The target is enamine/imine deaminase.

Target sequence: MDKQVINHPDMPAPYGAYSTAIRAGDFIFVSGQAGIIPKSGAKAGEDFESQARQAFENLKTCLECSGSSMNDVVKVITWLGDAEERAALNDLFGEYFPIDPPARSTPIVDLPMGLLLSIEATAIARD

Starting binder: SPFDVDYDAFREHLEEVAAEKRAEGDDEKAAIAEEELAKLAELEDPNDQAALRELRRQLHYRMGWYH

Backbone model:
């Protein structure tokens, strides 16, 4: 099983010493996606719903660029800045994963620069 | 591409970051945003996505906005 960095022109370059997406065998690993609006580089808003929706949309795009989809996600880790947002996160999770939702963990952590969440995923490659 | 950068939207964001960091007294980070604004203004093609994406990457990296 070989490790392969996914390079796609429509996927964001990493901001540091990591890869945005890695394929290893039948699995694709996507780095944490924040609620950053790609067109501007700005946060989608100061509120949780705006940032979370943008983070999910960014994740969806990364998966599609990597030869996968939201429906092929098997594991999600959502790095959450405030435990009070868990109910709102759960509602959005149901919206974005309406059928056979992935396994998931939601650690509560400090996040930089007013970010309210980061969503990383593991998915099966669509071949 | 959903990850394309819009020149005007990115410029506006940089202006907001520079003003915010100056108001906070973070002159080092304000200077980073002002430097990126100067680079943006020097682009010959405001739709050069390779250049725009690199400037967005540099901003986020230099600001420490990554994991």
């Amino acid at each position: 099983m070989d490790k392969q960095v996914i390079n796609h022109p429509d996927m964001p370059a990493p901001y540091g010493a990591y890869s945005t997406a890695i394929r290893a065998g039948d699995f694709i690993f996507v780095s944490g996606q924040a609620g950053i609006i790609p067109k501007s580089g700005a946060k989608a808003g100061e509120d949780f719903e705006s940032q979370a929706r943008q983070a999910f949309e960014n994740l969806k795009t990364c998966l599609e660029c990597s030869g996968s989809s939201m429906n092929d996600v098997v594991k999600v880790i959502t790095w959450l800045g405030d435990a009070e947002e868990r109910a709102a996160l759960n509602d959005l999770f149901g919206e974005y994963f309406p059928i056979d939702p992935p396994a998931r963990s939601t650690p509560i952590v400090d996040l930089p620069m007013g970010l309210l969440l980061s969503i990383e995923a593991t998915a099966i490659a669509r071949d | 591409s959903p990850f394309d950068v819009d020149y005007d939207a990115f410029r506006e964001h940089l202006e907001e970051v520079a003003a915010e960091k100056r108001a906070e007294g973070d002159d080092e980070k304000a200077a980073i945003a002002e430097e990126e604004l100067a680079k943006l203004a020097e682009l010959e093609d405001p739709n050069d996505q390779a250049a725009l994406r690199e400037l967005r990457r540099q901003l986020h990296y230099r600001m420490g906005w990554y994991h």

Every structure and outcome here is a prediction, and none has been tested experimentally.

Trial 1 makes F3->I, F10->H and M63->Q in the binder. F3 contacts target D10, P12, P38, N58 and T61, F10 grazes target K39 and S40, and M63 has no steady partner. The edits are predicted to be neutral and are dropped. The binder docks elsewhere, with I3 against target E49, A88 and L92, so this says little about the original site.

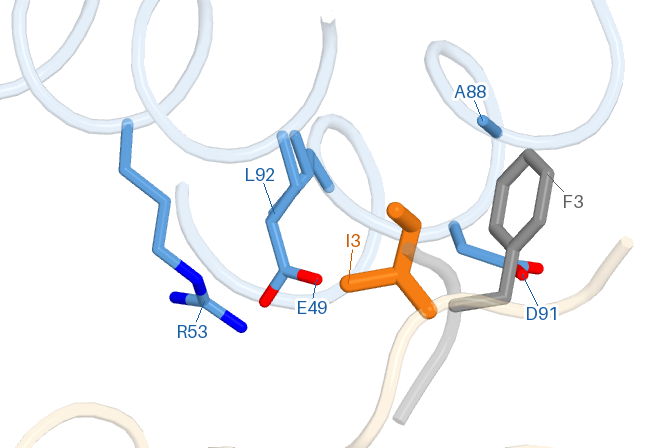
F3->I near target E49, A88, D91 and L92, with the old binder overlaid on the new pose (old side chain gray, new orange, target blue). Each close-up shows one of several predicted models, with close polar atoms joined by dashes; a bond that most other predictions lack is treated as absent in the text.

Trial 2 edits the C-terminal loop with W65->Y and H67->F. W65 rests on target M113, while H67 only brushes target Y18, L111, P112 and S118. The variant scores far above the start and becomes the parent sequence. Y65 reaches target I36, M113 and L115, and F67 settles against target L111, P112, L115 and S118. Better coverage of this largely hydrophobic patch probably explains the gain, though the edits cannot be separated.

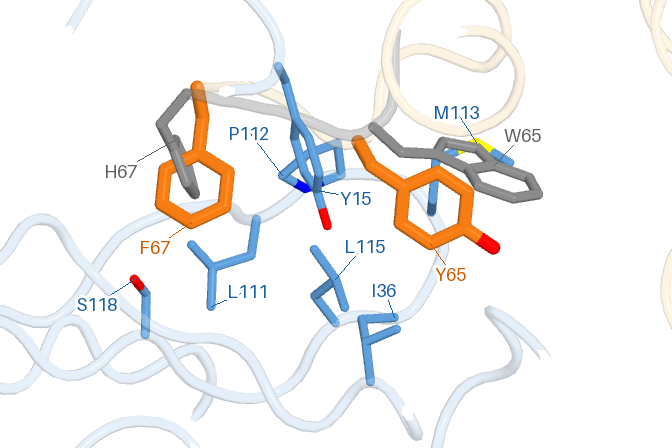
W65->Y and H67->F beside target I36, L111, P112, M113 and L115.

Trial 3 brings R56->Q and H60->L to helix 3. R56 hydrogen-bonds to the target's P38 backbone, and H60 to target Y15 and the G41 backbone. The predicted effect is negligible, and the parent sequence stays. Q56 preserves its bond, while L60 loses both but still touches target Y15, suggesting that the histidine's bonds are dispensable here.

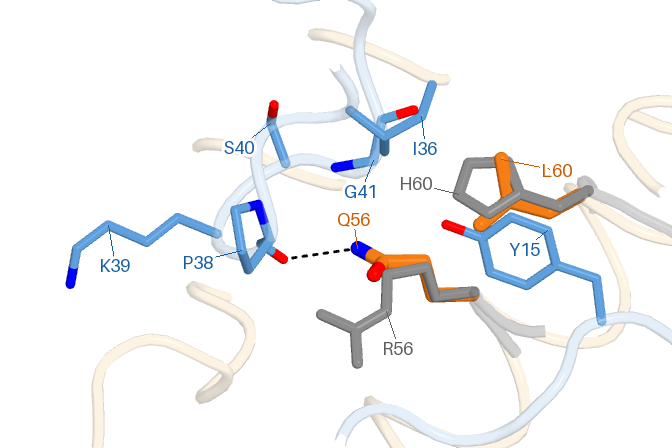
R56->Q and H60->L near target Y15, P38 and G41.

Trial 4 combines D4->Y, A9->H and F67->W. D4 skims target P38 and K39, A9 touches target S40, and F67 occupies the hydrophobic patch. The set is predicted to be strongly deleterious and is discarded. Y4 and H9 add no partners, while W67 leaves target L111 and P112 and meets Y15. The indole may be too large for phenylalanine's place.

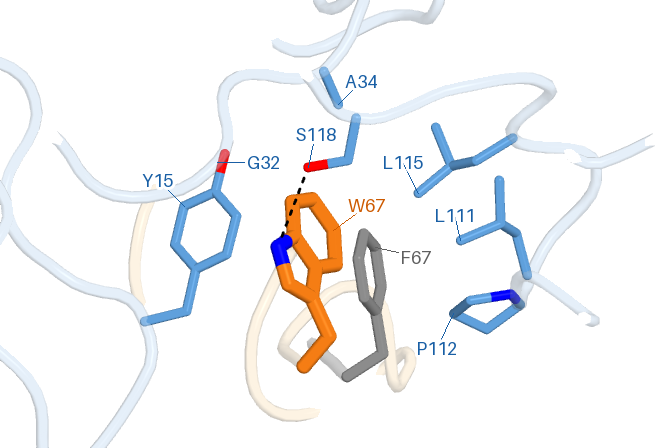
F67->W among target Y15, L111, P112 and L115.

Trial 5 pairs P2->L with Y65->W. P2 lies against target T61, and Y65 against target I36, M113 and L115. The result scores far below the parent sequence, which stands. No reliable binding mode emerges. The starting binder docks with W65, so tryptophan alone is an incomplete explanation, and losing proline's rigidity may contribute.

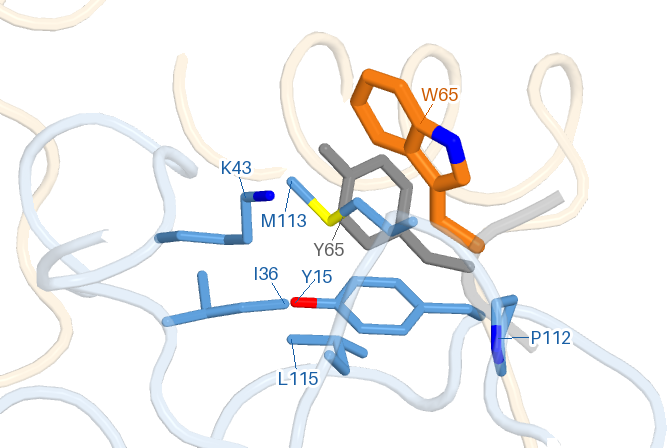
Y65->W near target I36, M113 and L115.

Trial 6 introduces K21->A, R57->Y and Y66->F. K21 grazes target M113, R57 contacts target P14 and Y15, and Y66 also meets target Y15. The predicted effect is negative, so none is kept. Y57 and F66 retain the same partners, while A21 and binder K29 lose touch with target M113. These small shifts leave the cause unclear.

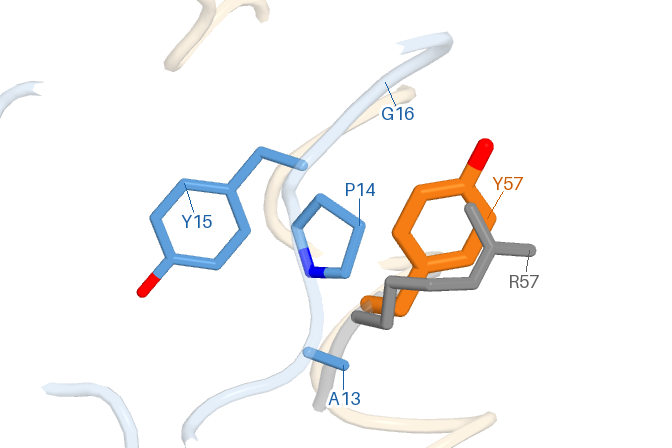
R57->Y beside target P14 and Y15.

Trial 7 makes F10->L and R57->K, where F10 is marginally near target K39 and S40, and R57 lies along target P14 and Y15. The pair scores below the parent sequence and is set aside. K57 only skims target A13 and P14, and binder R53 loses its hydrogen bond to the target's M11 backbone. A looser fit along this loop may be responsible.

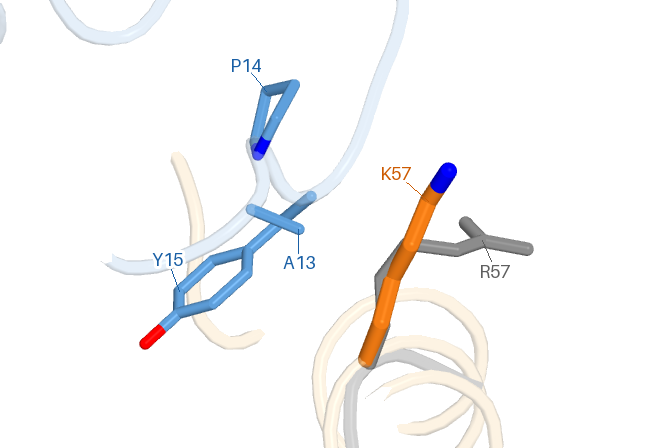
R57->K near target A13, P14 and Y15.

Trial 8 applies L55->I, R56->Q and Y66->L. L55 has no steady target contact, R56 bonds to the target's P38 backbone, and Y66 leans on target Y15. The combination is predicted to be beneficial and becomes the parent sequence. I55 stays off the interface, Q56 keeps the bond, and L66 moves to target G16 and Y18. Binder Y65 now touches target Y15, so the smaller leucine may let the tail seat better.

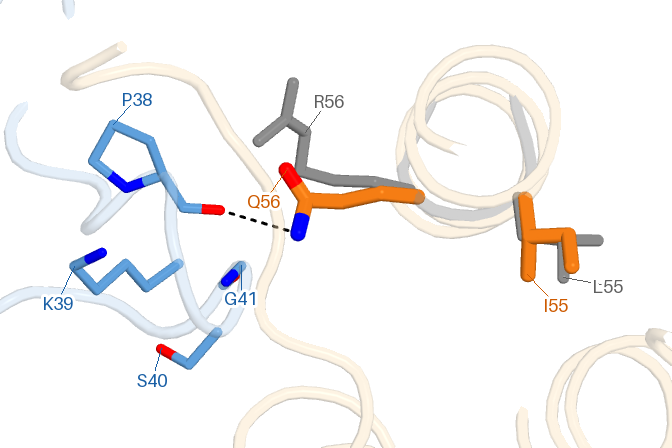
R56->Q and L55->I, shown with target P38, K39, S40 and G41.

Trial 9 makes S1->V, V5->I and H60->N. S1 hydrogen-bonds to target D10, V5 brushes target P38 and K39, and H60 sits among target Y15, I36 and G41. The predicted effect is strongly negative, and the edits are dropped. The complex cannot be modelled reliably. Valine lacks serine's hydroxyl, and asparagine offers target Y15 less nonpolar surface than histidine or leucine, so either might matter.

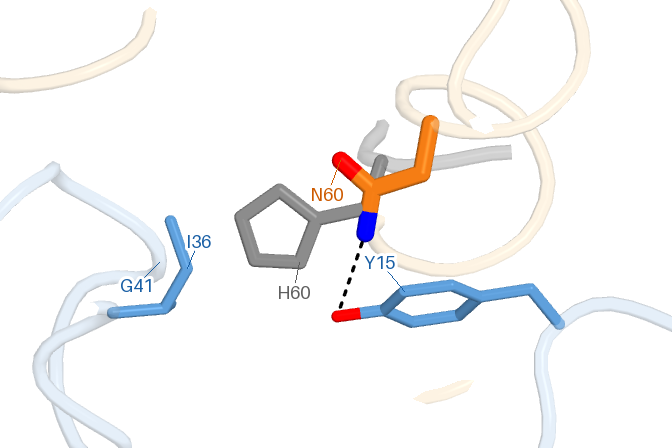
H60->N among target Y15, I36 and G41.

Trial 10 pairs A9->L, which touches target S40, with L59->F, which has no steady target partner. This variant scores above the parent sequence and replaces it. L9 still meets target S40 and F59 remains off the interface. Binder D6 gains contact with target K39 and binder M63 with target M113, while binder H13 loses a hydrogen bond. The benefit may be indirect, through altered helix packing.

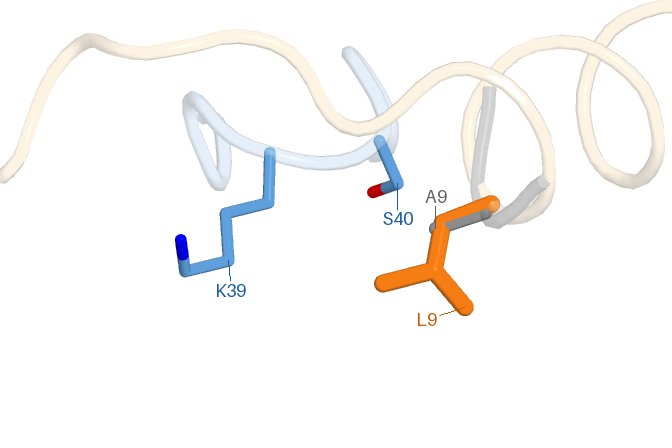
A9->L next to target K39 and S40.

Trial 11 introduces F3->A, D4->V and R57->I. F3 spans target D10, P12, P38, N58, T61 and C62, D4 sits near the like-charged target D10, and R57 touches target P14. The predicted effect is positive, and all three enter the parent sequence. A3 retains only target D10 and P12, V4 removes the charge repulsion, and I57 lies against target A13 and P14. Charge relief and a compact nonpolar fit plausibly outweigh the lost ring.

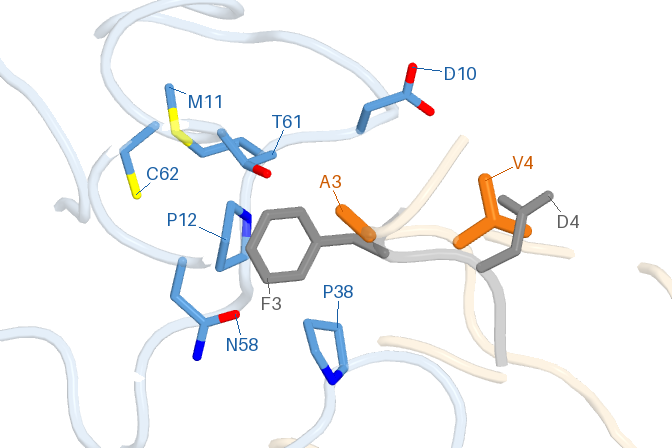
F3->A and D4->V near target D10, P12, P38 and T61.

Trial 12 makes F10->Q and M63->I, whose current residues contact target S40 and M113, respectively. The pair is predicted to be strongly deleterious and is not kept. I63 still reaches target M113, but Q10 hardly meets target S40, and binder D6 loosens against target K39. F10 may help position helix 1, or the branched isoleucine may strain helix 3.

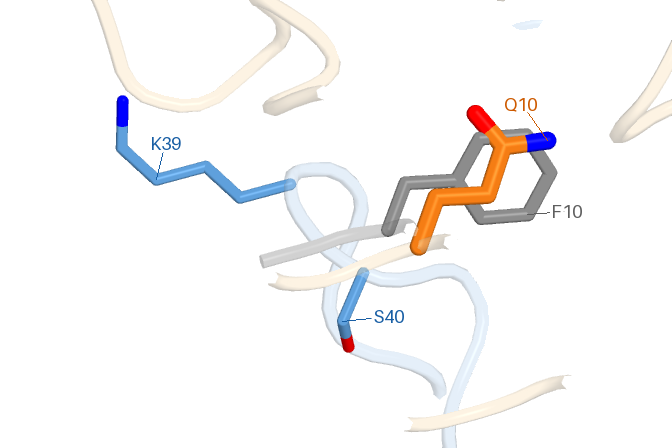
F10->Q near target K39 and S40.

Trial 13 combines R53->Y, L66->S and F67->V. R53 bonds to the target's M11 backbone, L66 touches target Y15 and Y18, and F67 covers target L111, P112, L115 and S118. The variant scores far below the parent sequence and is discarded. Y53 bonds to the target's P12 backbone instead, but S66 keeps only target Y15 and V67 only target P112. Shrinking the tail's hydrophobic side chains is the likely cost.

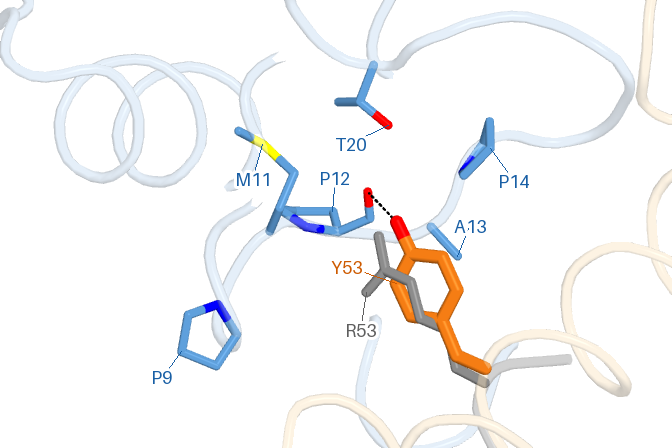
R53->Y beside target M11, P12, A13 and P14.

Trial 14 makes S1->Y, A3->R and D6->W. S1 bonds to target D10, A3 touches target D10 and P12, and D6 shares a backbone hydrogen bond with target K39. The predicted effect is strongly negative, leaving the parent sequence unchanged. The binder has no dependable placement, perhaps because three bulky side chains together crowd its N-terminal loop.

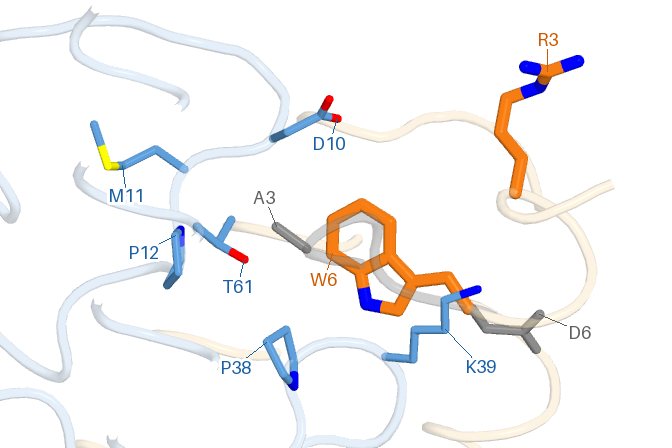
A3->R and D6->W near target D10, P12 and K39, with the variant overlaid on the earlier pose.

Trial 15 applies K21->E, Q56->H and I57->R. K21 has no steady partner, Q56 bonds to the target's P38 backbone, and I57 rests on target A13 and P14. The set is predicted to be deleterious and is dropped. E21 stays clear and H56 keeps the bond, but R57 trades its partners for target Y15. This supports, without isolating, a preference for isoleucine there.

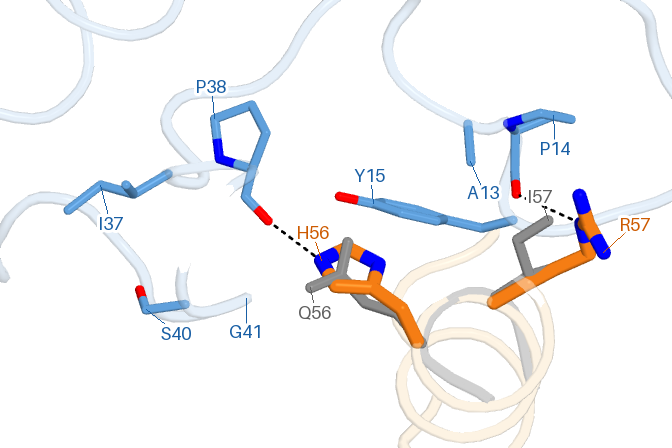
Q56->H and I57->R near target A13, P14, Y15 and P38.

Trial 16 makes D6->L, R53->K and F67->M. D6 engages target K39, R53 bonds to the target's M11 backbone, and F67 sits in the hydrophobic patch. The result scores far below the parent sequence, which is retained. No trustworthy complex forms in the prediction. Lysine's shorter reach, methionine's flexibility or the lost aspartate could each contribute.

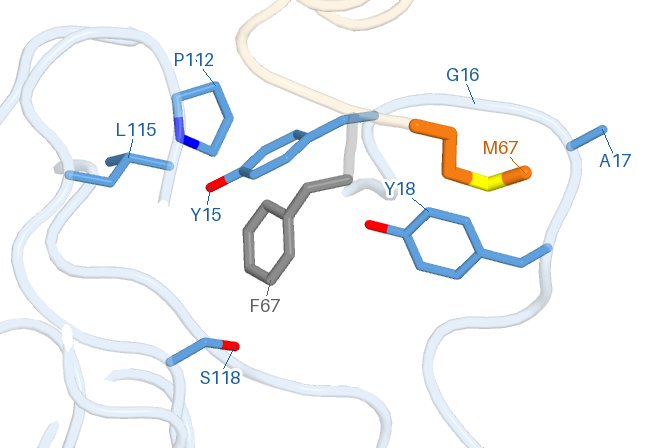
F67->M near target Y18, P112, L115 and S118, with the variant overlaid on the earlier pose.

The best design comes from trial 11 and also carries the edits of trials 2, 8 and 10. It scores far above the start, with a confidently predicted interface.

Final binder: SPAVVDYDLFREHLEEVAAEKRAEGDDEKAAIAEEELAKLAELEDPNDQAALREIQIQFHYRMGYLF

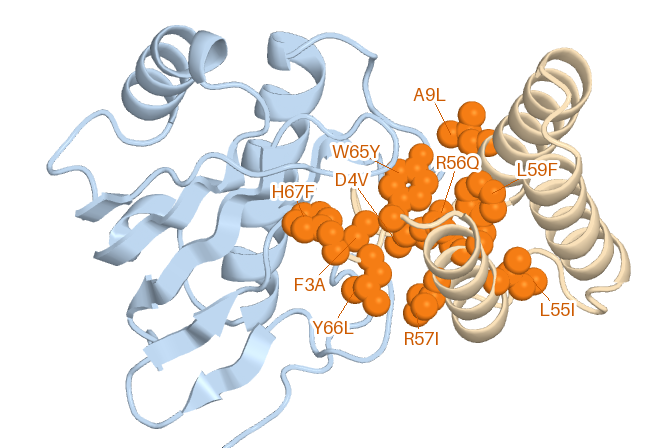
The final complex, with the target pale blue, the binder pale orange and side chains that differ from the start as orange spheres.

The predictions favor a binder whose tail covers the target's hydrophobic patch: Y65 against target Y15, I36, M113 and L115, L66 against target Y15 and Y18, and F67 against target L111, P112 and L115. On helix 3, they favor a compact nonpolar residue at 57 for target A13 and P14, histidine or leucine at 60 for target Y15, and hydrogen-bond donors, R53 and Q56, for the target's M11 and P38 backbones. Near the N-terminus, they favor S1 bonding to target D10, D6 beside target K39, and L9 and F10 at target S40, while position 3 can be small.

Because the edits come in groups, the cautions are inferences. The predictions argue against replacing F67 with a larger, smaller or more flexible residue, shrinking L66 to serine, exchanging F10 for glutamine, placing an acid near target D10, and adding bulk at positions 1, 3 and 6 together.